Nonpolar and charged side chains share this site on the HPt domain-containing protein of Oceanidesulfovibrio marinus. A binder had to cover valine, leucine and phenylalanine on the target's helices without stranding the nearby acids and bases away from water. All structures and outcomes here were computed from models of the complex, and none was measured.

Target sequence: MGCMQEVPGNGTSESVSVEIASAIGKDVLLERFGGDETTMKDVVSLFIDVVGEERKTIAEQIASRSDKDGCAKRVHNLASSVSPFGLSTLSRRCIHIESALLRGDWEQAQDGFEEIDFHLGKLIGALLDIGTD

Starting minibinder, 74 residues: LLQKLDALEFRINLFKQKIEQKGGDLEEFDEIAADLRAAIKKLKENPTEENEAEYEELTEDFNAFAAKFDKANQ

In silico complex, binder last:
Amino acid sequence: MGCMQEVPGNGTSESVSVEIASAIGKDVLLERFGGDETTMKDVVSLFIDVVGEERKTIAEQIASRSDKDGCAKRVHNLASSVSPFGLSTLSRRCIHIESALLRGDWEQAQDGFEEIDFHLGKLIGALLDIGTD
Amino acid sequence: LLQKLDALEFRINLFKQKIEQKGGDLEEFDEIAADLRAAIKKLKENPTEENEAEYEELTEDFNAFAAKFDKANQ
């Protein structure tokens, strides 16, 4: 008699948070760069710069509902930028936002982007902490 | 070795996005990146001293381009 409960397993935001925490473990991150700390810091610094600017531009385009095709391309680039860290759930979310933009569904794109932007902010913050030593 | 080459591919992709963000011309970058990606592929398939030397030379070319671009846009 196992009492099997249906836990609300809506771990979408929680699973992204866990995915990020796992990906930015110091040993895991360094291993992705073959133990090359200099290369890791260079790539991390570039990621922070590029993704930080991309977030701002995407947010502005969604708020003004301007340039949906260009916005979709920027979101596609985000998916490509997070995937090498092993952030596959976050990358899939970016792809869903891209699809919404291509359909002209700005409301779905806005809702999706607000969620991933929260996670991107946490990721960048954590990467900045690793870069301090 | 493979992680190092994958990391460089990642860096190439990120730098392309940086150029696009600044409205820069991709013509020279695309040539440098294509040569470097080809050298990465050759080194992954056949890790000889000659292929490593070509990879190192093309990596230096990419680094020089990136430094020049950053200086011009800072």
């Amino acid at each position: 008699m196992g009492c099997m409960q249906e836990v609300p397993g809506n771990g979408t935001s929680e699973s992204v948070s866990v995915e990020i925490a796992s990906a930015i473990g110091k040993d895991v991150l360094l291993e992705r760069f073959g133990g090359d700390e200099t290369t890791m810091k260079d790539v991390v610094s570039l990621f922070i710069d590029v993704v930080g600017e991309e977030r701002k531009t995407i947010a502005e385009q969604i708020a003004s509902r301007s340039d949906k095709d260009g916005c979709a391309k920027r979101v596609h680039n985000l998916a490509s930028s997070v995937s090498p860290f092993g952030l596959s759930t976050l990358s899939r979310r970016c792809i869903h936002i891209e699809s919404a933009l291509l359909r002209g569904d700005w409301e779905q794109a806005q809702d999706g982007f607000e969620e991933i932007d929260f996670h991107l902010g946490k990721l960048i913050g954590a990467l900045l902490d690793i870069g301090t030593d | 070795l493979l992680q190092k080459l994958d990391a460089l591919e990642f860096r190439i992709n990120l730098f392309k996005q940086k150029i696009e963000q600044k409205g820069g011309d991709l013509e020279e970058f695309d040539e440098i990146a294509a040569d470097l990606r080809a050298a990465i592929k050759k080194l992954k398939e056949n890790p000889t001293e000659e292929n490593e030397a070509e990879y190192e030379e093309l990596t230096e070319d990419f680094n020089a381009f990136a430094a020049k671009f950053d200086k011009a846009n800072q």

The binder met the target through its first helix. Every swap was made in the binder, and each mutant was compared with the baseline, the best design up to that point.

Arg11Phe + Leu14Met replaced an arginine lying against the target's Val43 and a leucine against its Leu46 and Phe47. The mutant was predicted to bind less strongly than the baseline. Both new side chains touched more of the target, but binder Gln17 lost its hydrogen bond to target Ser81, so wider contact apparently did not mean a better fit.

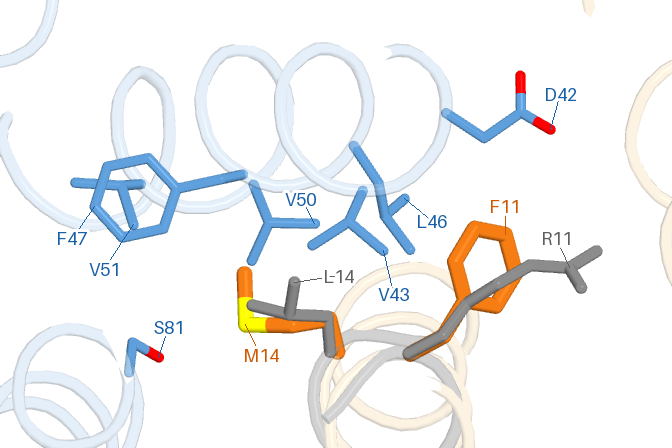
Arg11Phe + Leu14Met near Val43, Leu46 and Phe47, with old side chains gray, new ones orange and target residues blue. In every panel, a dashed line is a polar contact in that particular model; the text goes by what most predictions agree on, which may be fewer bonds.

Ala7Asn + Leu14Asn put amides where the binder had touched target Phe33, Leu46 and Phe47. The model suggested much looser binding. It could not place the binder reliably, perhaps because amides are costly to bury against nonpolar side chains.

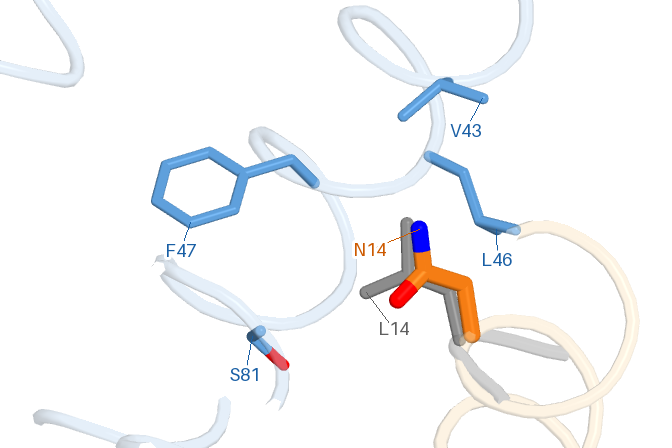
Leu14Asn beside target Val43, Leu46, Phe47 and Ser81.

Lys4Arg + Leu14Ile + Lys18Glu changed a lysine grazing target Asp36, the leucine on Leu46 and Phe47, and a lysine salt-bridged to Asp49. Predicted binding was far weaker, with no dependable arrangement of the chains. Facing Asp49 with another acid was one plausible cause.

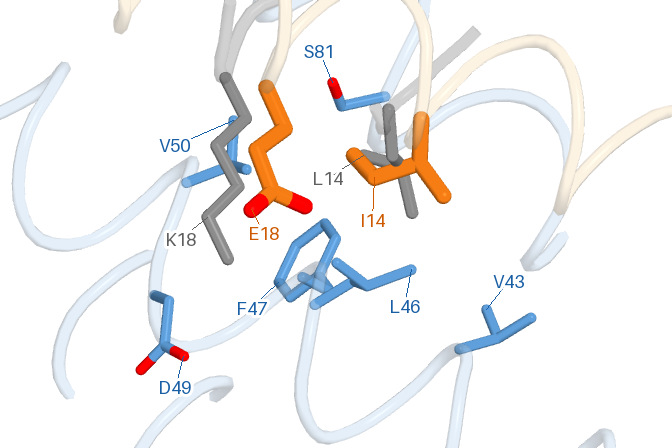
Leu14Ile + Lys18Glu with target Leu46, Phe47 and Asp49.

Leu14Phe + Glu20Leu enlarged the residue on target Leu46 and Phe47 and removed the acid paired with Lys73. This mutant seemed, in the model, to bind far less strongly. Leu20 found no steady partner. Phe14 spread to target Ser81 and Pro84 while binder Phe10 lost Ser81 and Phe85, which suggested crowding between the rings.

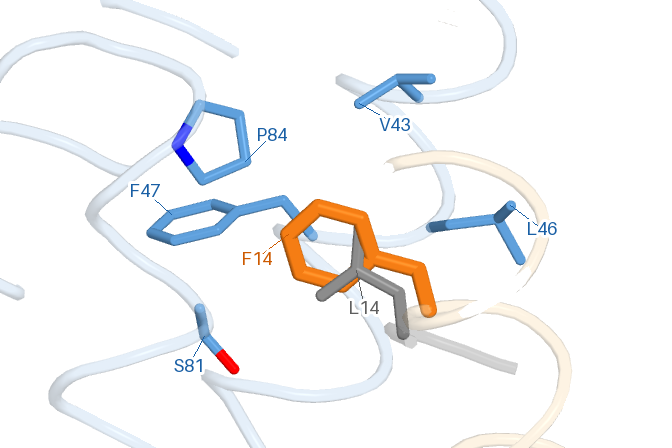
Leu14Phe among target Leu46, Phe47, Ser81 and Pro84.

Leu14Ala + Glu20Leu shrank the same leucine and again removed the partner of target Lys73. Modeling pointed to greatly loosened binding and left the binder's placement uncertain. Alanine probably left Leu46 and Phe47 uncovered, on top of the missing salt bridge.

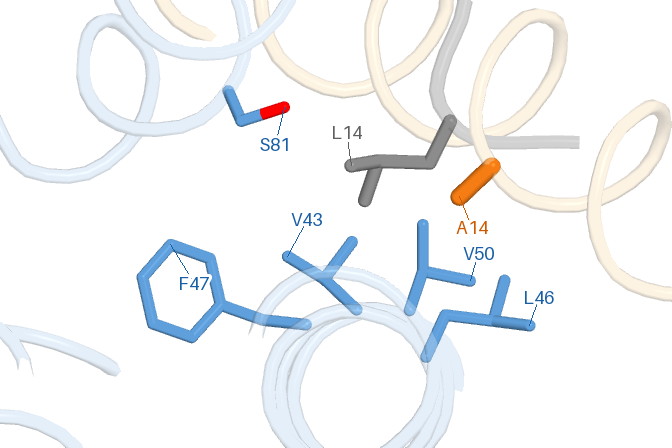
Leu14Ala facing target Val43, Leu46 and Phe47.

Gln17Met + Gly24Ala changed a glutamine that touched target Val50 and Asn77 and hydrogen-bonded to Ser81, along with a loop glycine lacking steady contact. Computed binding was stronger, and this mutant became the baseline. Met17 lay against Val50, Glu54, Asn77 and Ser81, where a flexible nonpolar chain may have been worth more than the hydrogen bond. Ala24 stayed off the target but could have helped by stiffening the loop.

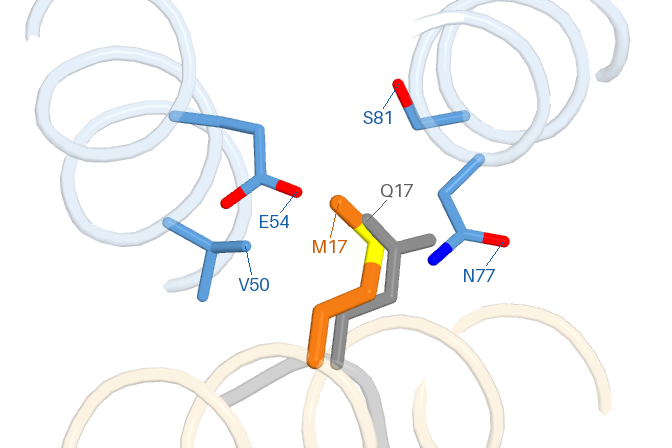
Gln17Met with target Val50, Glu54, Asn77 and Ser81.

Leu14Glu + Gln21Ala replaced the leucine on target Leu46 and Phe47 and a glutamine hydrogen-bonded to Glu54 and the Val50 backbone. The mutant was expected to bind far less strongly. Glu14 bonded to Ser81 but left Phe47, and Ala21 only brushed Glu54. Burying a charge while giving up the glutamine's bonds was probably expensive.

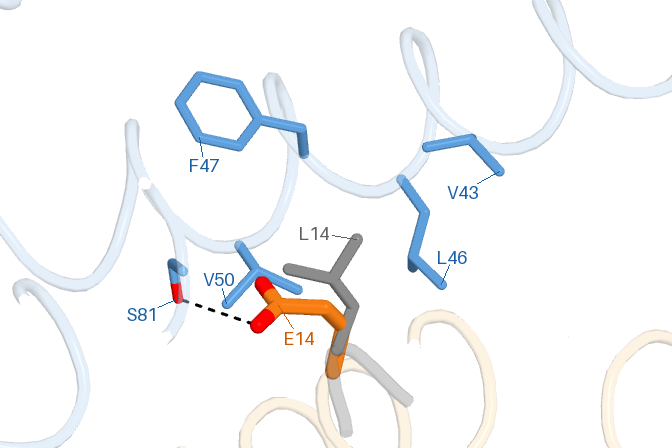
Leu14Glu near target Leu46, Phe47, Val50 and Ser81.

Phe10Leu + Phe15Asn + Lys18His altered a ring on target Val43, Ser81, Pro84 and Phe85, another on Leu46, and the lysine paired with Asp49. The modeled complex indicated much looser binding. Leu10 kept the same neighbors with less surface to offer, Asn15 hardly reached Leu46, and His18 made no salt bridge. Any of these could have contributed.

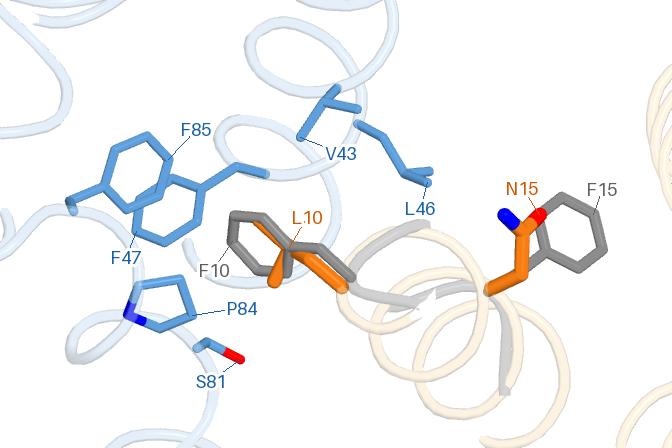
Phe10Leu + Phe15Asn with target Val43, Leu46, Pro84 and Phe85.

Leu8His + Glu60Lys involved residues on the binder's first and third helices, neither in steady contact with the target. Predicted binding was about the same, and the baseline stood. His8 merely grazed target Thr39 and Lys60 found no partner, as might be expected outside the main interface.

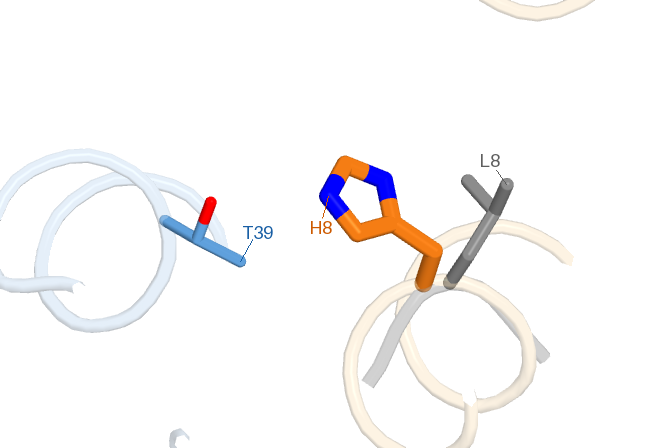
Leu8His beside target Thr39.

Leu14Val + Met17Thr + Lys18Trp changed the residues on target Leu46 and Phe47, on Val50 and Asn77, and on Asp49. By prediction, the mutant bound far less strongly, and no trustworthy complex emerged. Valine and threonine are shorter and less suited to a helix, and tryptophan could not have replaced the salt bridge.

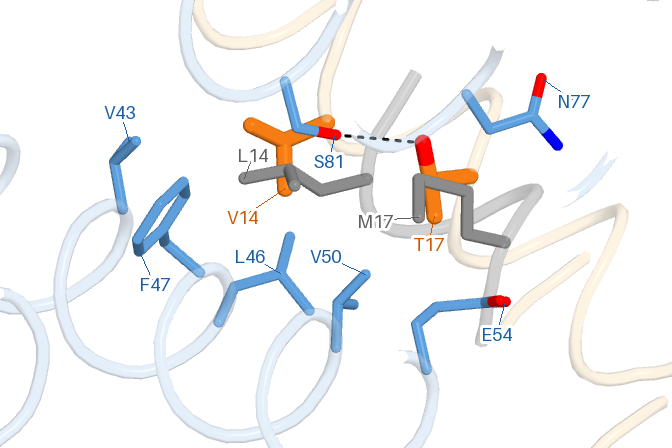
Leu14Val + Met17Thr with target Leu46, Phe47, Val50 and Asn77.

Gln3Leu + Glu20Tyr + Gln21Leu replaced a glutamine against target Arg32 and Gly34, the acid paired with Lys73, and the glutamine bonded to Val50 and Glu54. The computation suggested sharply loosened binding, without settling where the binder sat. These more hydrophobic side chains probably served the target's charged groups poorly.

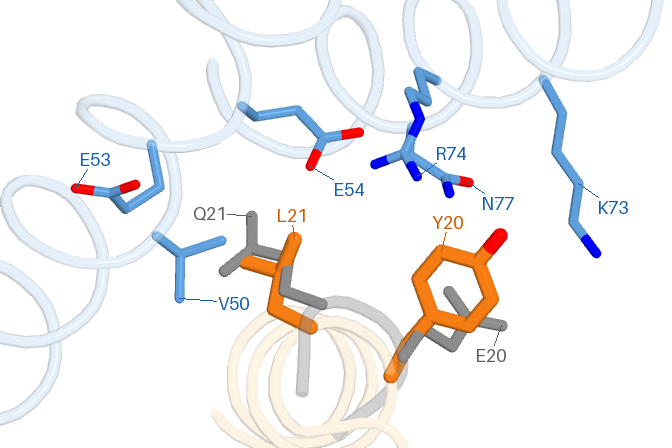
Glu20Tyr + Gln21Leu near target Val50, Glu53, Glu54 and Lys73.

Phe10Trp + Glu60Lys enlarged the ring on target Val43, Ser81, Pro84 and Phe85 and reversed a charge away from the interface. Expected binding was essentially unchanged, so neither swap was kept. Trp10 retained Val43, Pro84 and Phe85, reached Phe33 and hydrogen-bonded to the Ser81 backbone. The spot apparently accepted either aromatic residue.

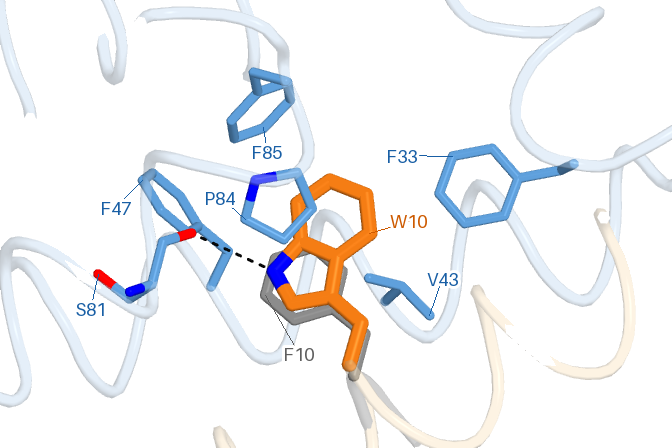
Phe10Trp among target Phe33, Val43, Ser81, Pro84 and Phe85.

Ala7Gln + Leu14Gln + Phe15Tyr added polar groups to positions touching target Phe33, Leu46 and Phe47. In the model, this mutant appeared to bind much less strongly. Gln7 and Tyr15 kept their predecessors' partners, while Gln14, like glutamate earlier, traded Phe47 for a hydrogen bond to Ser81. That exchange was the likeliest cost.

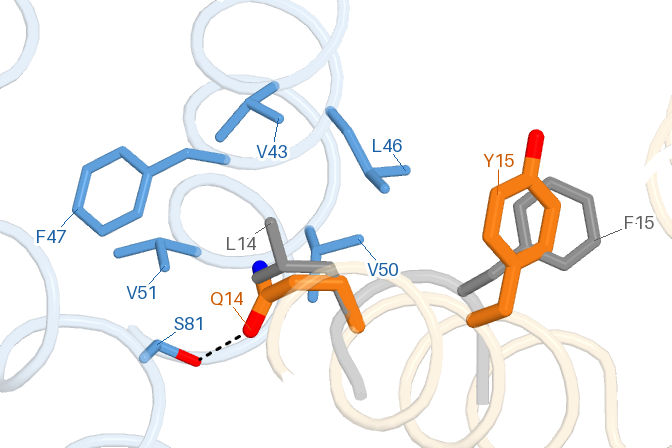
Leu14Gln + Phe15Tyr with target Leu46, Phe47 and Ser81.

Ala7Trp + Asp30Asn + Leu36Tyr changed the alanine on target Phe33 and two residues of the binder's second helix with no steady target contact. The modeled complex suggested tighter binding, and all three swaps entered the baseline. Trp7 lay against Arg32, Phe33, Val43, Pro84 and Phe85 and hydrogen-bonded to the Arg32 backbone. It probably filled space that alanine had left open, although it was not tested apart from Asn30 and Tyr36, which stayed off the target.

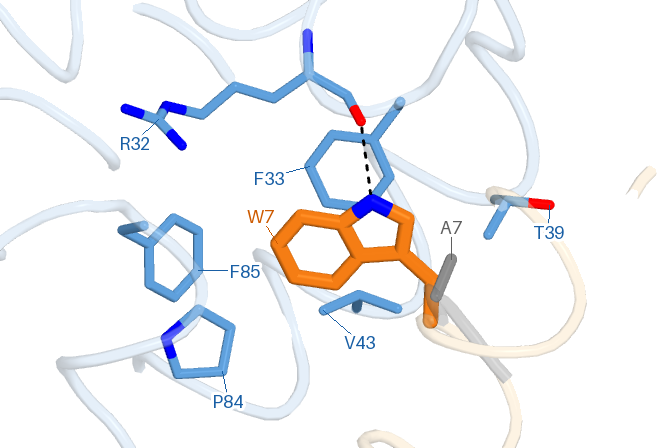
Ala7Trp among target Arg32, Phe33, Val43, Pro84 and Phe85.

Gln3His + Leu14Tyr + Gln21Lys replaced a glutamine now bonded to the backbone of target Glu31 and Arg32, the leucine on Leu46 and Phe47, and the glutamine bonded to Val50 and Glu54. Computed binding was far weaker. His3 lost the backbone bonds, and Lys21 bonded to target Thr57 instead of its predecessor's partners. Tyr14 reached Val43 and Ser81 while binder Phe10 lost both and Phe85, again suggesting crowding.

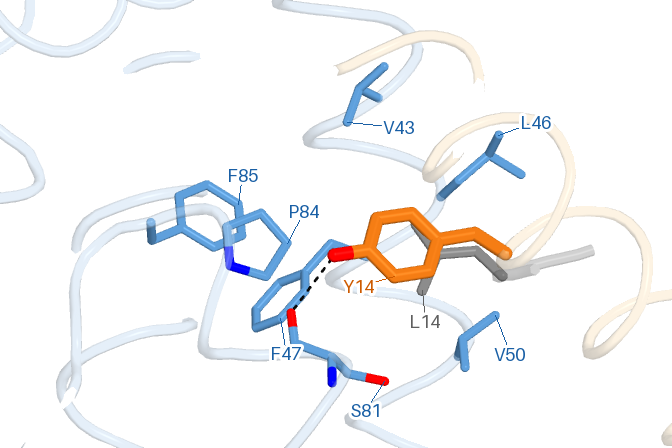
Leu14Tyr with target Val43, Leu46, Phe47 and Ser81.

Lys4Gln + Phe10Met + Gln21Asn altered a lysine now salt-bridged to target Asp36, the ring on Val43, Pro84 and Phe85, and the glutamine bonded to Val50 and Glu54. The mutant was predicted to bind far less strongly. Gln4 lost the salt bridge, and the shorter Asn21 held Glu54 but missed the Val50 backbone. Met10 kept the ring's neighbors, so the contacts revealed no clear cost there.

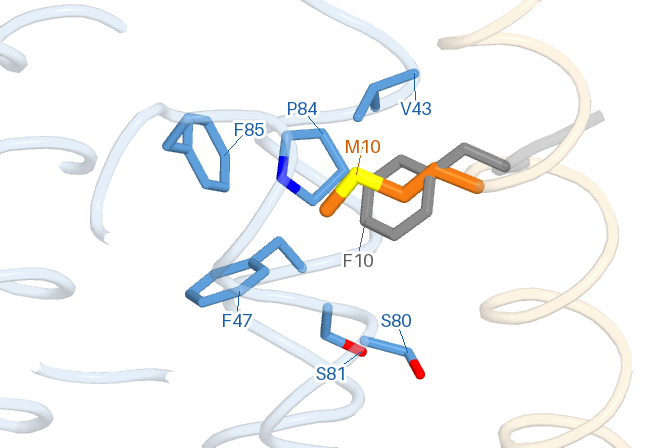
Phe10Met near target Val43, Phe47, Pro84 and Phe85.

Phe10Lys + Leu14Ile changed the residues covering target Val43, Ser81, Pro84 and Phe85, and Leu46 and Phe47. The model indicated much looser binding. Ile14 kept the leucine's partners and added Val50, but Lys10 touched only Pro84. A charged chain was probably poor cover for this nonpolar patch.

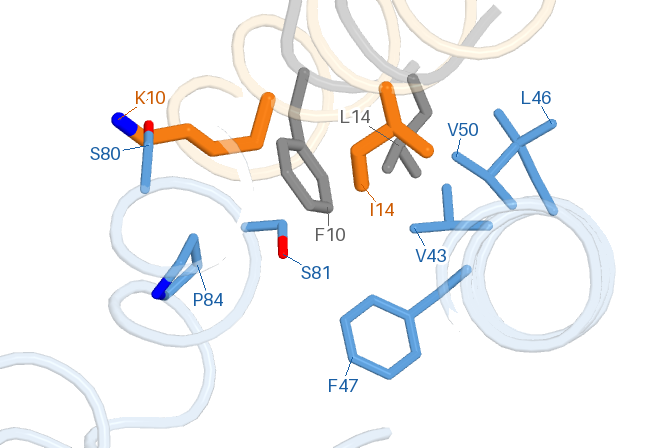
Phe10Lys + Leu14Ile with target Val43, Leu46, Phe47 and Pro84.

Gln3Glu + Trp7Ala replaced the glutamine bonded to the backbone of target Glu31 and Arg32 and the tryptophan spanning Arg32, Phe33, Val43, Pro84 and Phe85. Predicted binding was far weaker. Ala7 touched only Phe33, and Glu3, unable to donate a side-chain hydrogen bond, just skimmed the target. This fitted an important role for the tryptophan without isolating it.

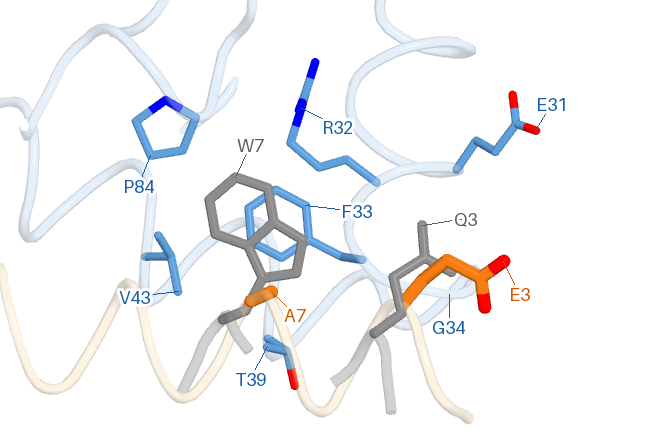
Gln3Glu + Trp7Ala near target Glu31, Arg32, Phe33 and Val43.

The best design overall carried Ala7Trp + Gln17Met + Gly24Ala + Asp30Asn + Leu36Tyr. Its interface was modeled with confidence, and it was predicted to bind far more strongly than the starting design.

Final sequence: LLQKLDWLEFRINLFKMKIEQKGADLEEFNEIAADYRAAIKKLKENPTEENEAEYEELTEDFNAFAAKFDKANQ

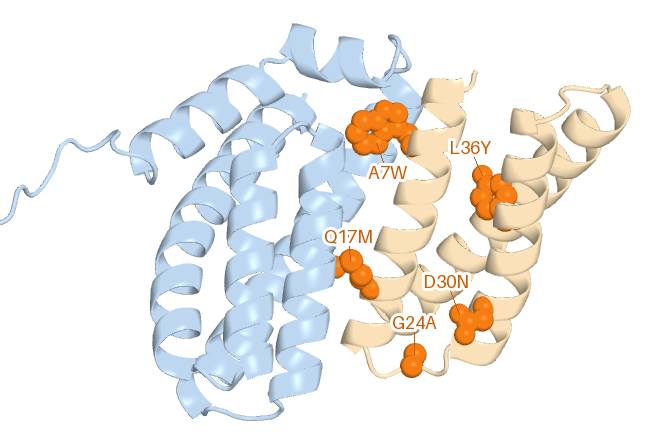
The whole final complex, with the target pale blue, the binder pale orange and side chains that differ from the start as orange spheres.

The predictions favored a nonpolar stripe along the binder's first helix: tryptophan at 7 on the target's Arg32 and Phe33, phenylalanine or tryptophan at 10 on Val43, Pro84 and Phe85, leucine at 14 on Leu46 and Phe47, and methionine at 17 on Val50 and Asn77. Binder Phe15 added cover for target Leu46. Every mutant that replaced Leu14 fared worse, although each carried other swaps too.

Around that stripe, the models favored matched polar partners: binder Lys4 with target Asp36, Lys18 with Asp49, and Glu20 with Lys73. Glutamines at 3 and 21 supplied hydrogen bonds, the former to the target backbone at Glu31 and Arg32, the latter to Glu54 and the Val50 backbone. The predictions argued against charged or amide side chains at 14, a charge at 10, rings at 14 that crowd position 10, and giving up the surrounding salt bridges and hydrogen bonds for extra hydrophobic surface.